The target is an IS3 family transposase from Streptomyces.

Target sequence: MTENEPEALVAFIGRQRAEHNVPHRMSCRLLGVSEVWFYEWRRRSAVPTDREVRRVKLEERIRYSFRASGETYGSPRITLDLWEEGWQVSVNTVAEIMAELGLQGRTPRVGGSH

Starting minibinder: PPLPPEVREAAEALLRWAERSSSPGAEIVRRHARELLEHPERFSEEEAELHVRVLENLAEVEAAR

The two are predicted to dock like this:
Amino acid sequence: MTENEPEALVAFIGRQRAEHNVPHRMSCRLLGVSEVWFYEWRRRSAVPTDREVRRVKLEERIRYSFRASGETYGSPRITLDLWEEGWQVSVNTVAEIMAELGLQGRTPRVGGSH
Amino acid sequence: PPLPPEVREAAEALLRWAERSSSPGAEIVRRHARELLEHPERFSEEEAELHVRVLENLAEVEAAR
């Protein structure tokens, strides 16, 4: 789709070379964009791929769930919350992300986690 | 050079599909498939194959929406 989504165009163009051996120059010509534009967008992508966007969103959800728990949830409980929201992630992945973000669950008060 | 037969057939099929379609991607497919068929001298055999490949992939994306 060319519906004013540069990220989709850049991804399509990249896929043509990666999967179909079509040079970027040719795809750019056919789609009416300049190679300069394509490489600038790809260089600024530093623009996240779909996987990177999901990762940033996942990190935000983990932070939110952790803070909403009063900073007491560990990765198993946060993962359960994520599964209910439709995320497909493992408990180990959540634990790794929590460690990267510096999030460590505190022990709940006596009787607080029943 | 003249288009390889399979490339010509693919370009013709793409043109038929594009003429029956109203999406923005179909306009791109129509324009470029027509150029391949009407001006094959502008392309090497490899270039013509690659053009068809991109147009087929674009048409597939447009048709799957």
């Amino acid at each position: 789709m060319t519906e004013n989504e540069p990220e989709a165009l850049v991804a399509f163009i990249g896929r043509q070379r990666a999967e179909h051996n079509v040079p970027h120059r040719m795809s750019c010509r056919l789609l009416g964009v300049s190679e300069v534009w394509f490489y600038e967008w790809r260089r600024r992508s530093a623009v996240p791929t779909d996987r990177e966007v999901r990762r940033v969103k996942l990190e935000e959800r983990i932070r939110y769930s952790f803070r909403a728990s009063g900073e007491t949830y560990g990765s198993p409980r946060i993962t359960l919350d994520l599964w209910e929201e439709g995320w497909q992630v493992s408990v180990n992945t959540v634990a790794e992300i929590m460690a990267e973000l510096g999030l460590q669950g505190r022990t709940p008060r006596v009787g607080g986690s029943h | 050079p003249p288009l390889p037969p399979e490339v010509r057939e693919a370009a013709e099929a793409l043109l038929r599909w594009a003429e029956r379609s109203s999406s923005p991607g179909a306009e791109i497919v129509r324009r470029h498939a027509r150029e391949l068929l009407e001006h094959p001298e502008r392309f090497s055999e490899e270039e013509a194959e690659l053009h068809v490949r991109v147009l087929e992939n674009l048409a597939e994306v447009e048709a799957a929406r």

Every structure and binding outcome here is a prediction from a modeled interface, not a measurement.

## Design 1: I28L, E35F

Per the model, I28L and E35F move binding downward from the starting sequence. Both sit in helix 2, but the binder has no reliable placement on the target before or after, so contacts cannot explain the drop. The start remains the parent sequence.

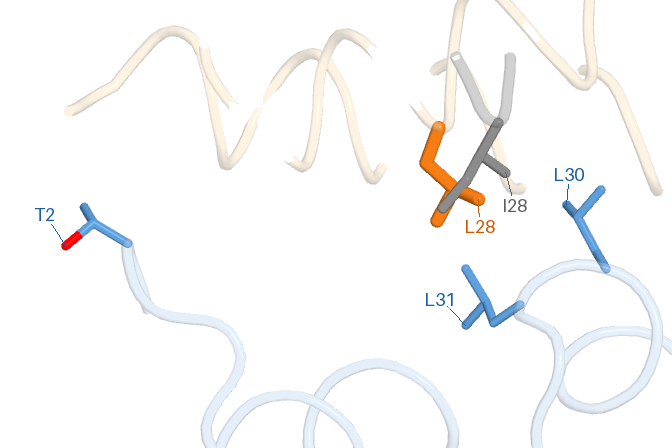
I28L with target Thr2, Leu30 and Leu31, showing the old side chain in gray, the new one in orange and target residues in blue. Each close-up shows one of several predicted models, with close polar atoms joined by dashes; the description keeps to bonds found in a majority of the models.

## Design 2: L50F, L58K

With L50F and L58K in place, the binder is predicted to underperform the parent sequence. Helix 3 trades leucines for an aromatic ring and a positive charge, and there is still no dependable binding mode to interpret.

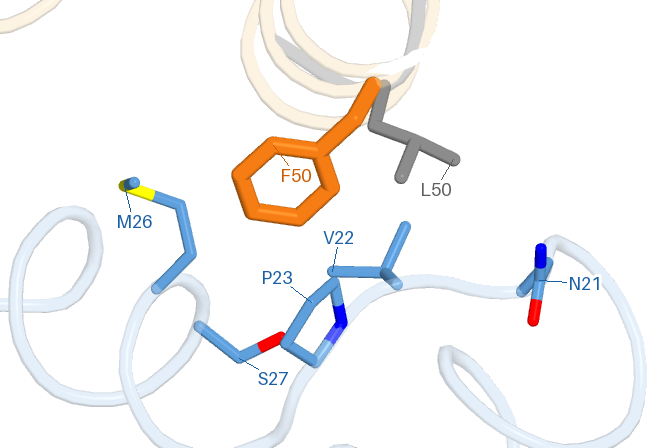
L50F with target Val22, Pro23 and Met26, the old binder overlaid on the new pose.

## Design 3: H51A, N57S

H51A with N57S registers a large rise in predicted affinity. The binder now adopts a defined position, with helix 3 against the target. Its Ala51 rests on target Leu30, while its Ser57 contacts target Phe12 and hydrogen-bonds to target Gln16 and His20. Smaller side chains may let the helix approach more closely, though neither mutation can be credited alone. This becomes the parent sequence.

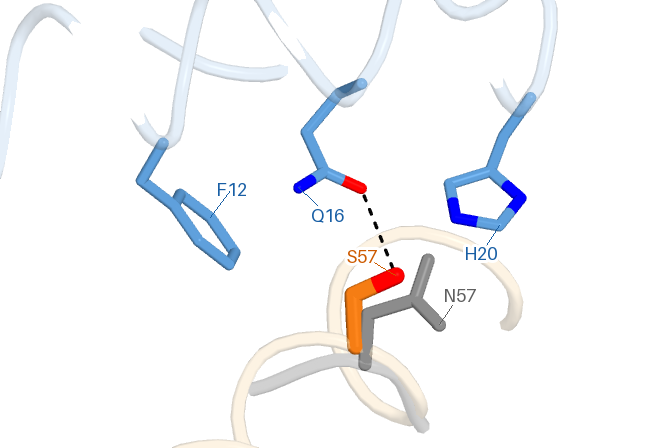
N57S with target Phe12, Gln16 and His20.

## Design 4: I28Y, E47L

With I28Y and E47L, the modeled binder appears to bind far less tightly. In the parent sequence, Ile28 grazes target Leu30 and Leu31, and Glu47 lies against target Met26. The variant has no clear placement. Tyrosine may be too bulky here, but either mutation could be responsible.

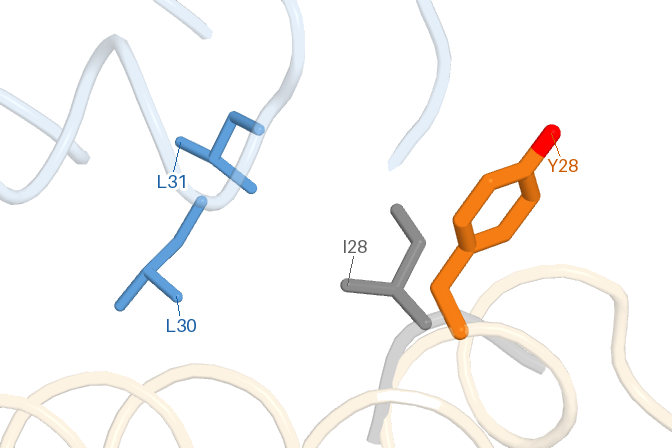
I28Y with target Leu30 and Leu31, the variant overlaid on the earlier pose.

## Design 5: R53V, E62D

The R53V, E62D variant has lower predicted affinity than the parent sequence. Binder Arg53 hydrogen-bonds to the backbone of target His20 and contacts target Val22; valine touches both but cannot make that bond. Shortening binder Glu62 to aspartate removes its hydrogen bond to the backbone of target Met1, and binder Ser57 loses its bond to target His20. Together, these polar losses plausibly explain the decline.

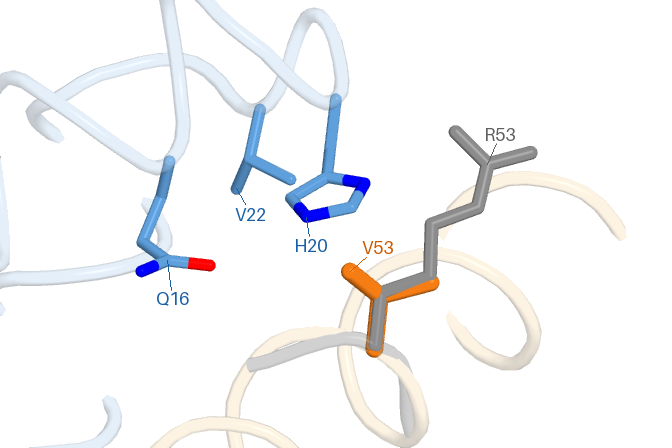
R53V with target Gln16, His20 and Val22, the old binder overlaid on the new pose.

## Design 6: A51L, E62Q

Computed binding moves sharply downward after A51L and E62Q. The parent sequence sets Ala51 against target Leu30 and bonds Glu62 to target Met1, whereas the variant cannot be placed reliably. Leucine may overfill a space suited to alanine, although the lost charge at binder position 62 could also matter.

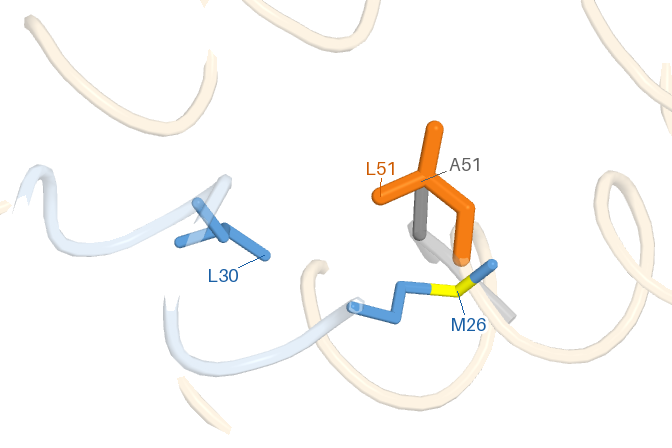
A51L with target Met26 and Leu30.

## Design 7: E35W

With E35W in place, the binder is expected to fall far short of the parent sequence. Binder Glu35, in helix 2, has no lasting contact with the target, yet tryptophan leaves the complex without a defined arrangement. The contacts do not explain this result.

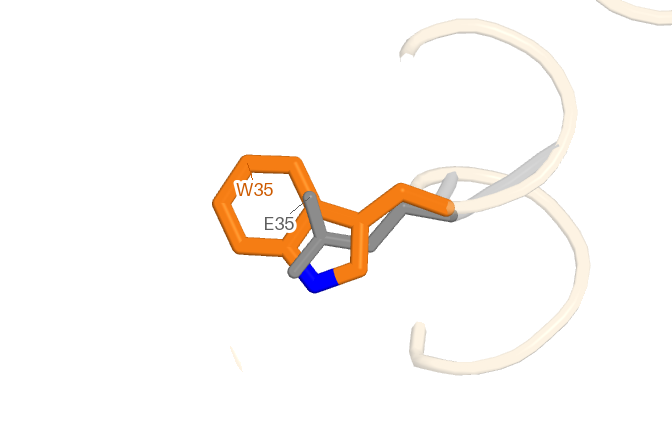
E35W, with no target residue near enough to draw.

## Design 8: V61E

V61E comes back with predicted affinity steeply down. Binder Val61, in helix 3, nestles against target Met1 and Phe12, and with glutamate the placement becomes uncertain. The likely cost is pulling a charged group out of water to face nonpolar side chains.

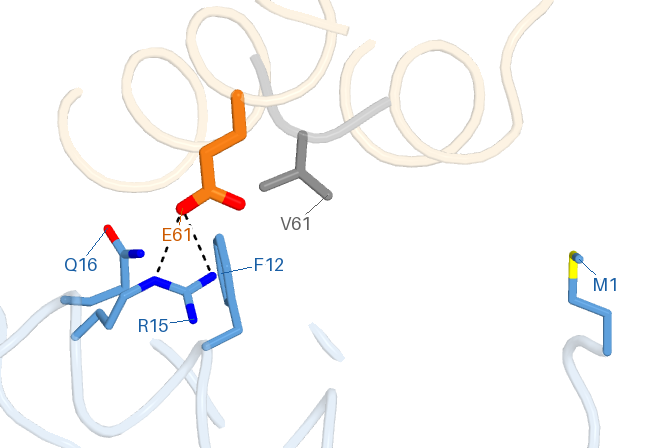
V61E with target Met1, Phe12, Arg15 and Gln16.

## Design 9: E62P

With E62P, the binder appears to hold the target much less tightly in the model. Proline cannot reproduce the hydrogen bond from binder Glu62 to the target Met1 backbone, and no convincing binding mode remains. Lacking a backbone NH, proline may also distort the end of helix 3.

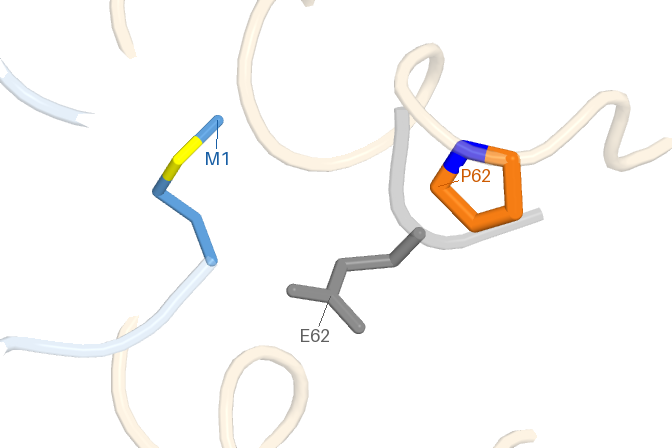
E62P with target Met1, the variant overlaid on the earlier pose.

## Design 10: G25A

The G25A variant has predicted affinity similar to the parent sequence. Binder Gly25, in helix 2, only brushes target Met1. Alanine makes no persistent contact, while binder Leu58 gains one with target Met1. The added methyl seems tolerated, but it is not carried forward.

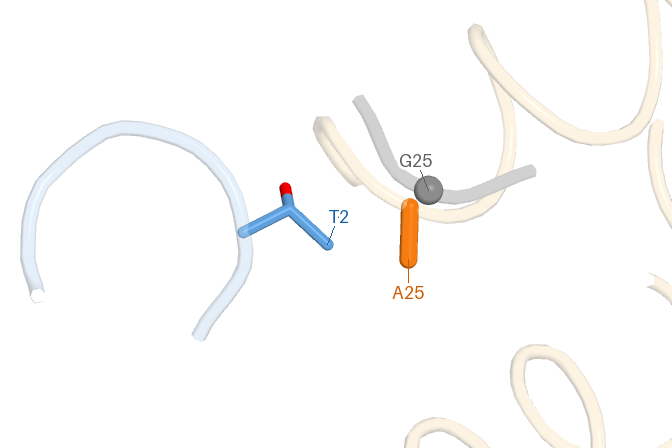
G25A with target Thr2.

## Design 11: A51Q, R53M

Per the model, binding drops a long way after A51Q and R53M, and the binder loses its defined position. Methionine cannot replace the hydrogen bond from binder Arg53 to target His20. Glutamine, like leucine earlier, may crowd target Leu30, though neither enlargement of binder Ala51 is tested alone.

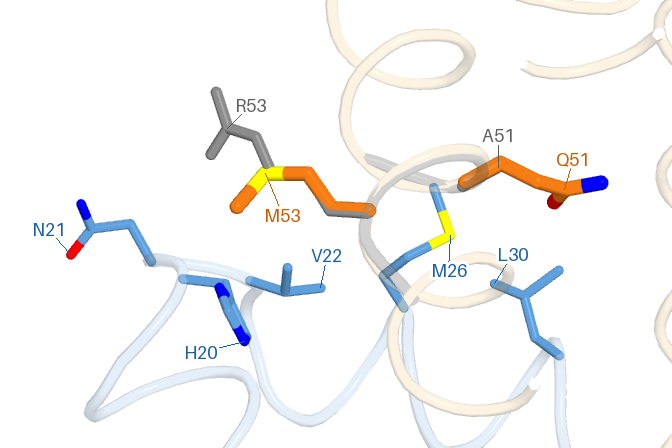
A51Q and R53M with target His20, Val22, Met26 and Leu30, the variant overlaid on the earlier pose.

## Design 12: E47Q, L58F

Carrying E47Q and L58F, the binder is predicted to underperform the parent sequence by a wide margin. Binder Glu47 and Leu58 lie against target Met26 and Phe12 respectively, but the variant has no trustworthy placement. A rigid ring may fit beside target Phe12 less well than leucine, though E47Q could contribute too.

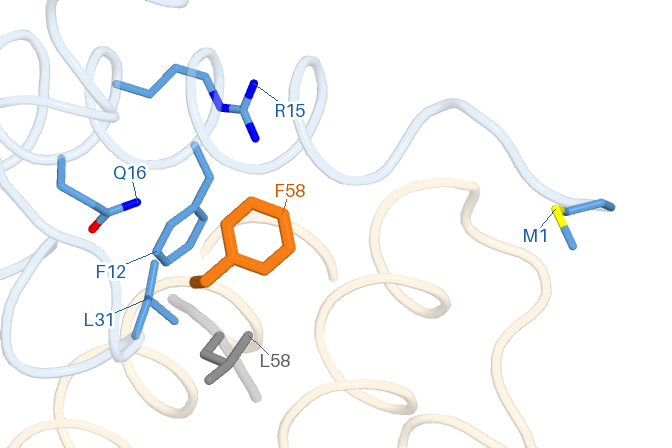
L58F with target Met1, Phe12 and Leu31.

## Design 13: I28Q, R65P

I28Q with R65P registers a large fall in computed affinity. Binder Ile28 lightly touches target Leu30 and Leu31, and the binder's terminal Arg65 skims target Met1 and Thr2. The variant has no settled binding mode. A polar amide may suit those leucines poorly, but such faint contacts explain little.

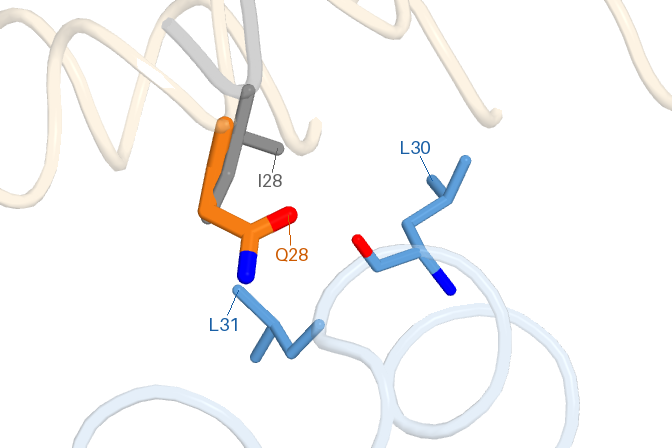
I28Q with target Leu30 and Leu31.

## Design 14: H32I, L50K

With H32I and L50K, the modeled binder appears to bind more tightly. Binder Lys50 keeps leucine's contacts with target Val22 and Met26 and adds a hydrogen bond to the target Asn21 backbone, a natural role for a long hydrocarbon chain with a polar tip. In helix 2, binder Ile32 still rests on target Leu30 but loses histidine's bond to that residue's backbone.

Elsewhere, binder Ile28 settles against target Leu31 and binder Val54 against target Gln16, while binder Arg53 gives up its bond to target His20 and its contact with target Val22. The net gain cannot be assigned to one mutation, and both enter the parent sequence.

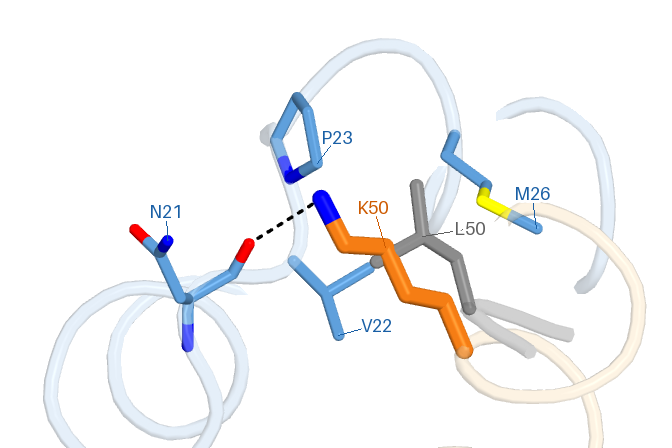
L50K with target Asn21, Val22, Pro23 and Met26.

## Design 15: I32N

The I32N variant has higher predicted affinity than the parent sequence. Asparagine keeps the contact with target Leu30 and restores the backbone hydrogen bond that histidine could make and isoleucine cannot. That bond probably outweighs the accompanying loss of contact between binder Glu47 and target Met26. The mutation is carried forward.

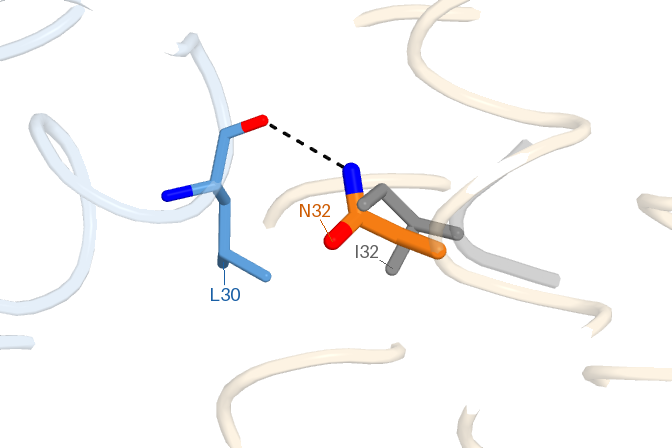
I32N with target Leu30.

## Design 16: L58Q

Modeled binding moves far downward after L58Q. Binder Leu58 sits against target Phe12, and with glutamine the binder can no longer be placed reliably. The side chains are similar in size, which suggests that this site needs leucine's nonpolar surface.

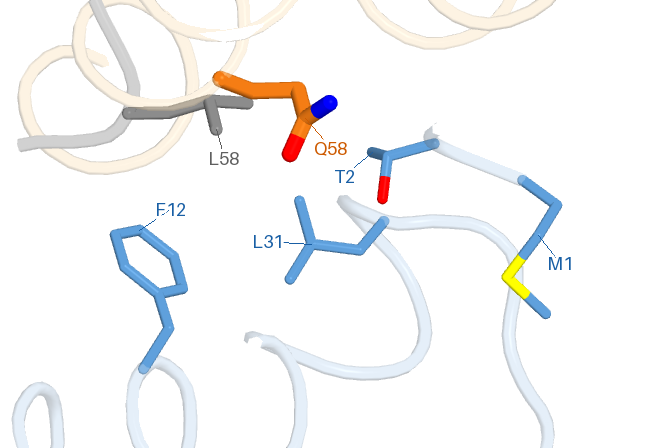
L58Q with target Met1, Thr2, Phe12 and Leu31.

## What this target wants

The best design is Design 15, which carries H32N, L50K, H51A and N57S relative to the start. It is predicted to bind far better, with a confidently modeled interface.

Final sequence: PPLPPEVREAAEALLRWAERSSSPGAEIVRRNARELLEHPERFSEEEAEKAVRVLESLAEVEAAR

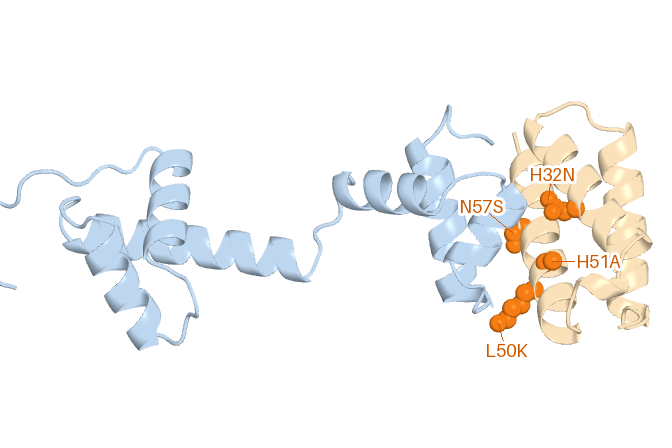
The final complex, with the target pale blue, the binder pale orange and side chains that differ from the start as orange spheres.

The predictions favor a helix that presents aliphatic side chains to target Phe12, here binder Val54, Leu58 and Val61. Binder Val54 also reaches target Gln16, Val22 and Leu30, and Ile28 on the neighboring binder helix covers target Leu31. Small residues at binder positions 51 and 57 are favored as a pair, with alanine against target Leu30 and serine bonding to target Gln16.

Around this core, they favor polar side chains that reach the target's backbone: binder Arg31 and Asn32 to target Leu30, binder Lys50 to target Asn21, and binder Glu62 to target Met1. Binder Arg65 adds a salt bridge with target Glu5.

The clearest things to avoid in the binder, by these predictions, are polar or charged replacements at 58 and 61, proline at 62 and tryptophan at 35. Extra bulk at 28, 51 or 58 also looks unfavorable, though that evidence comes only from paired mutations.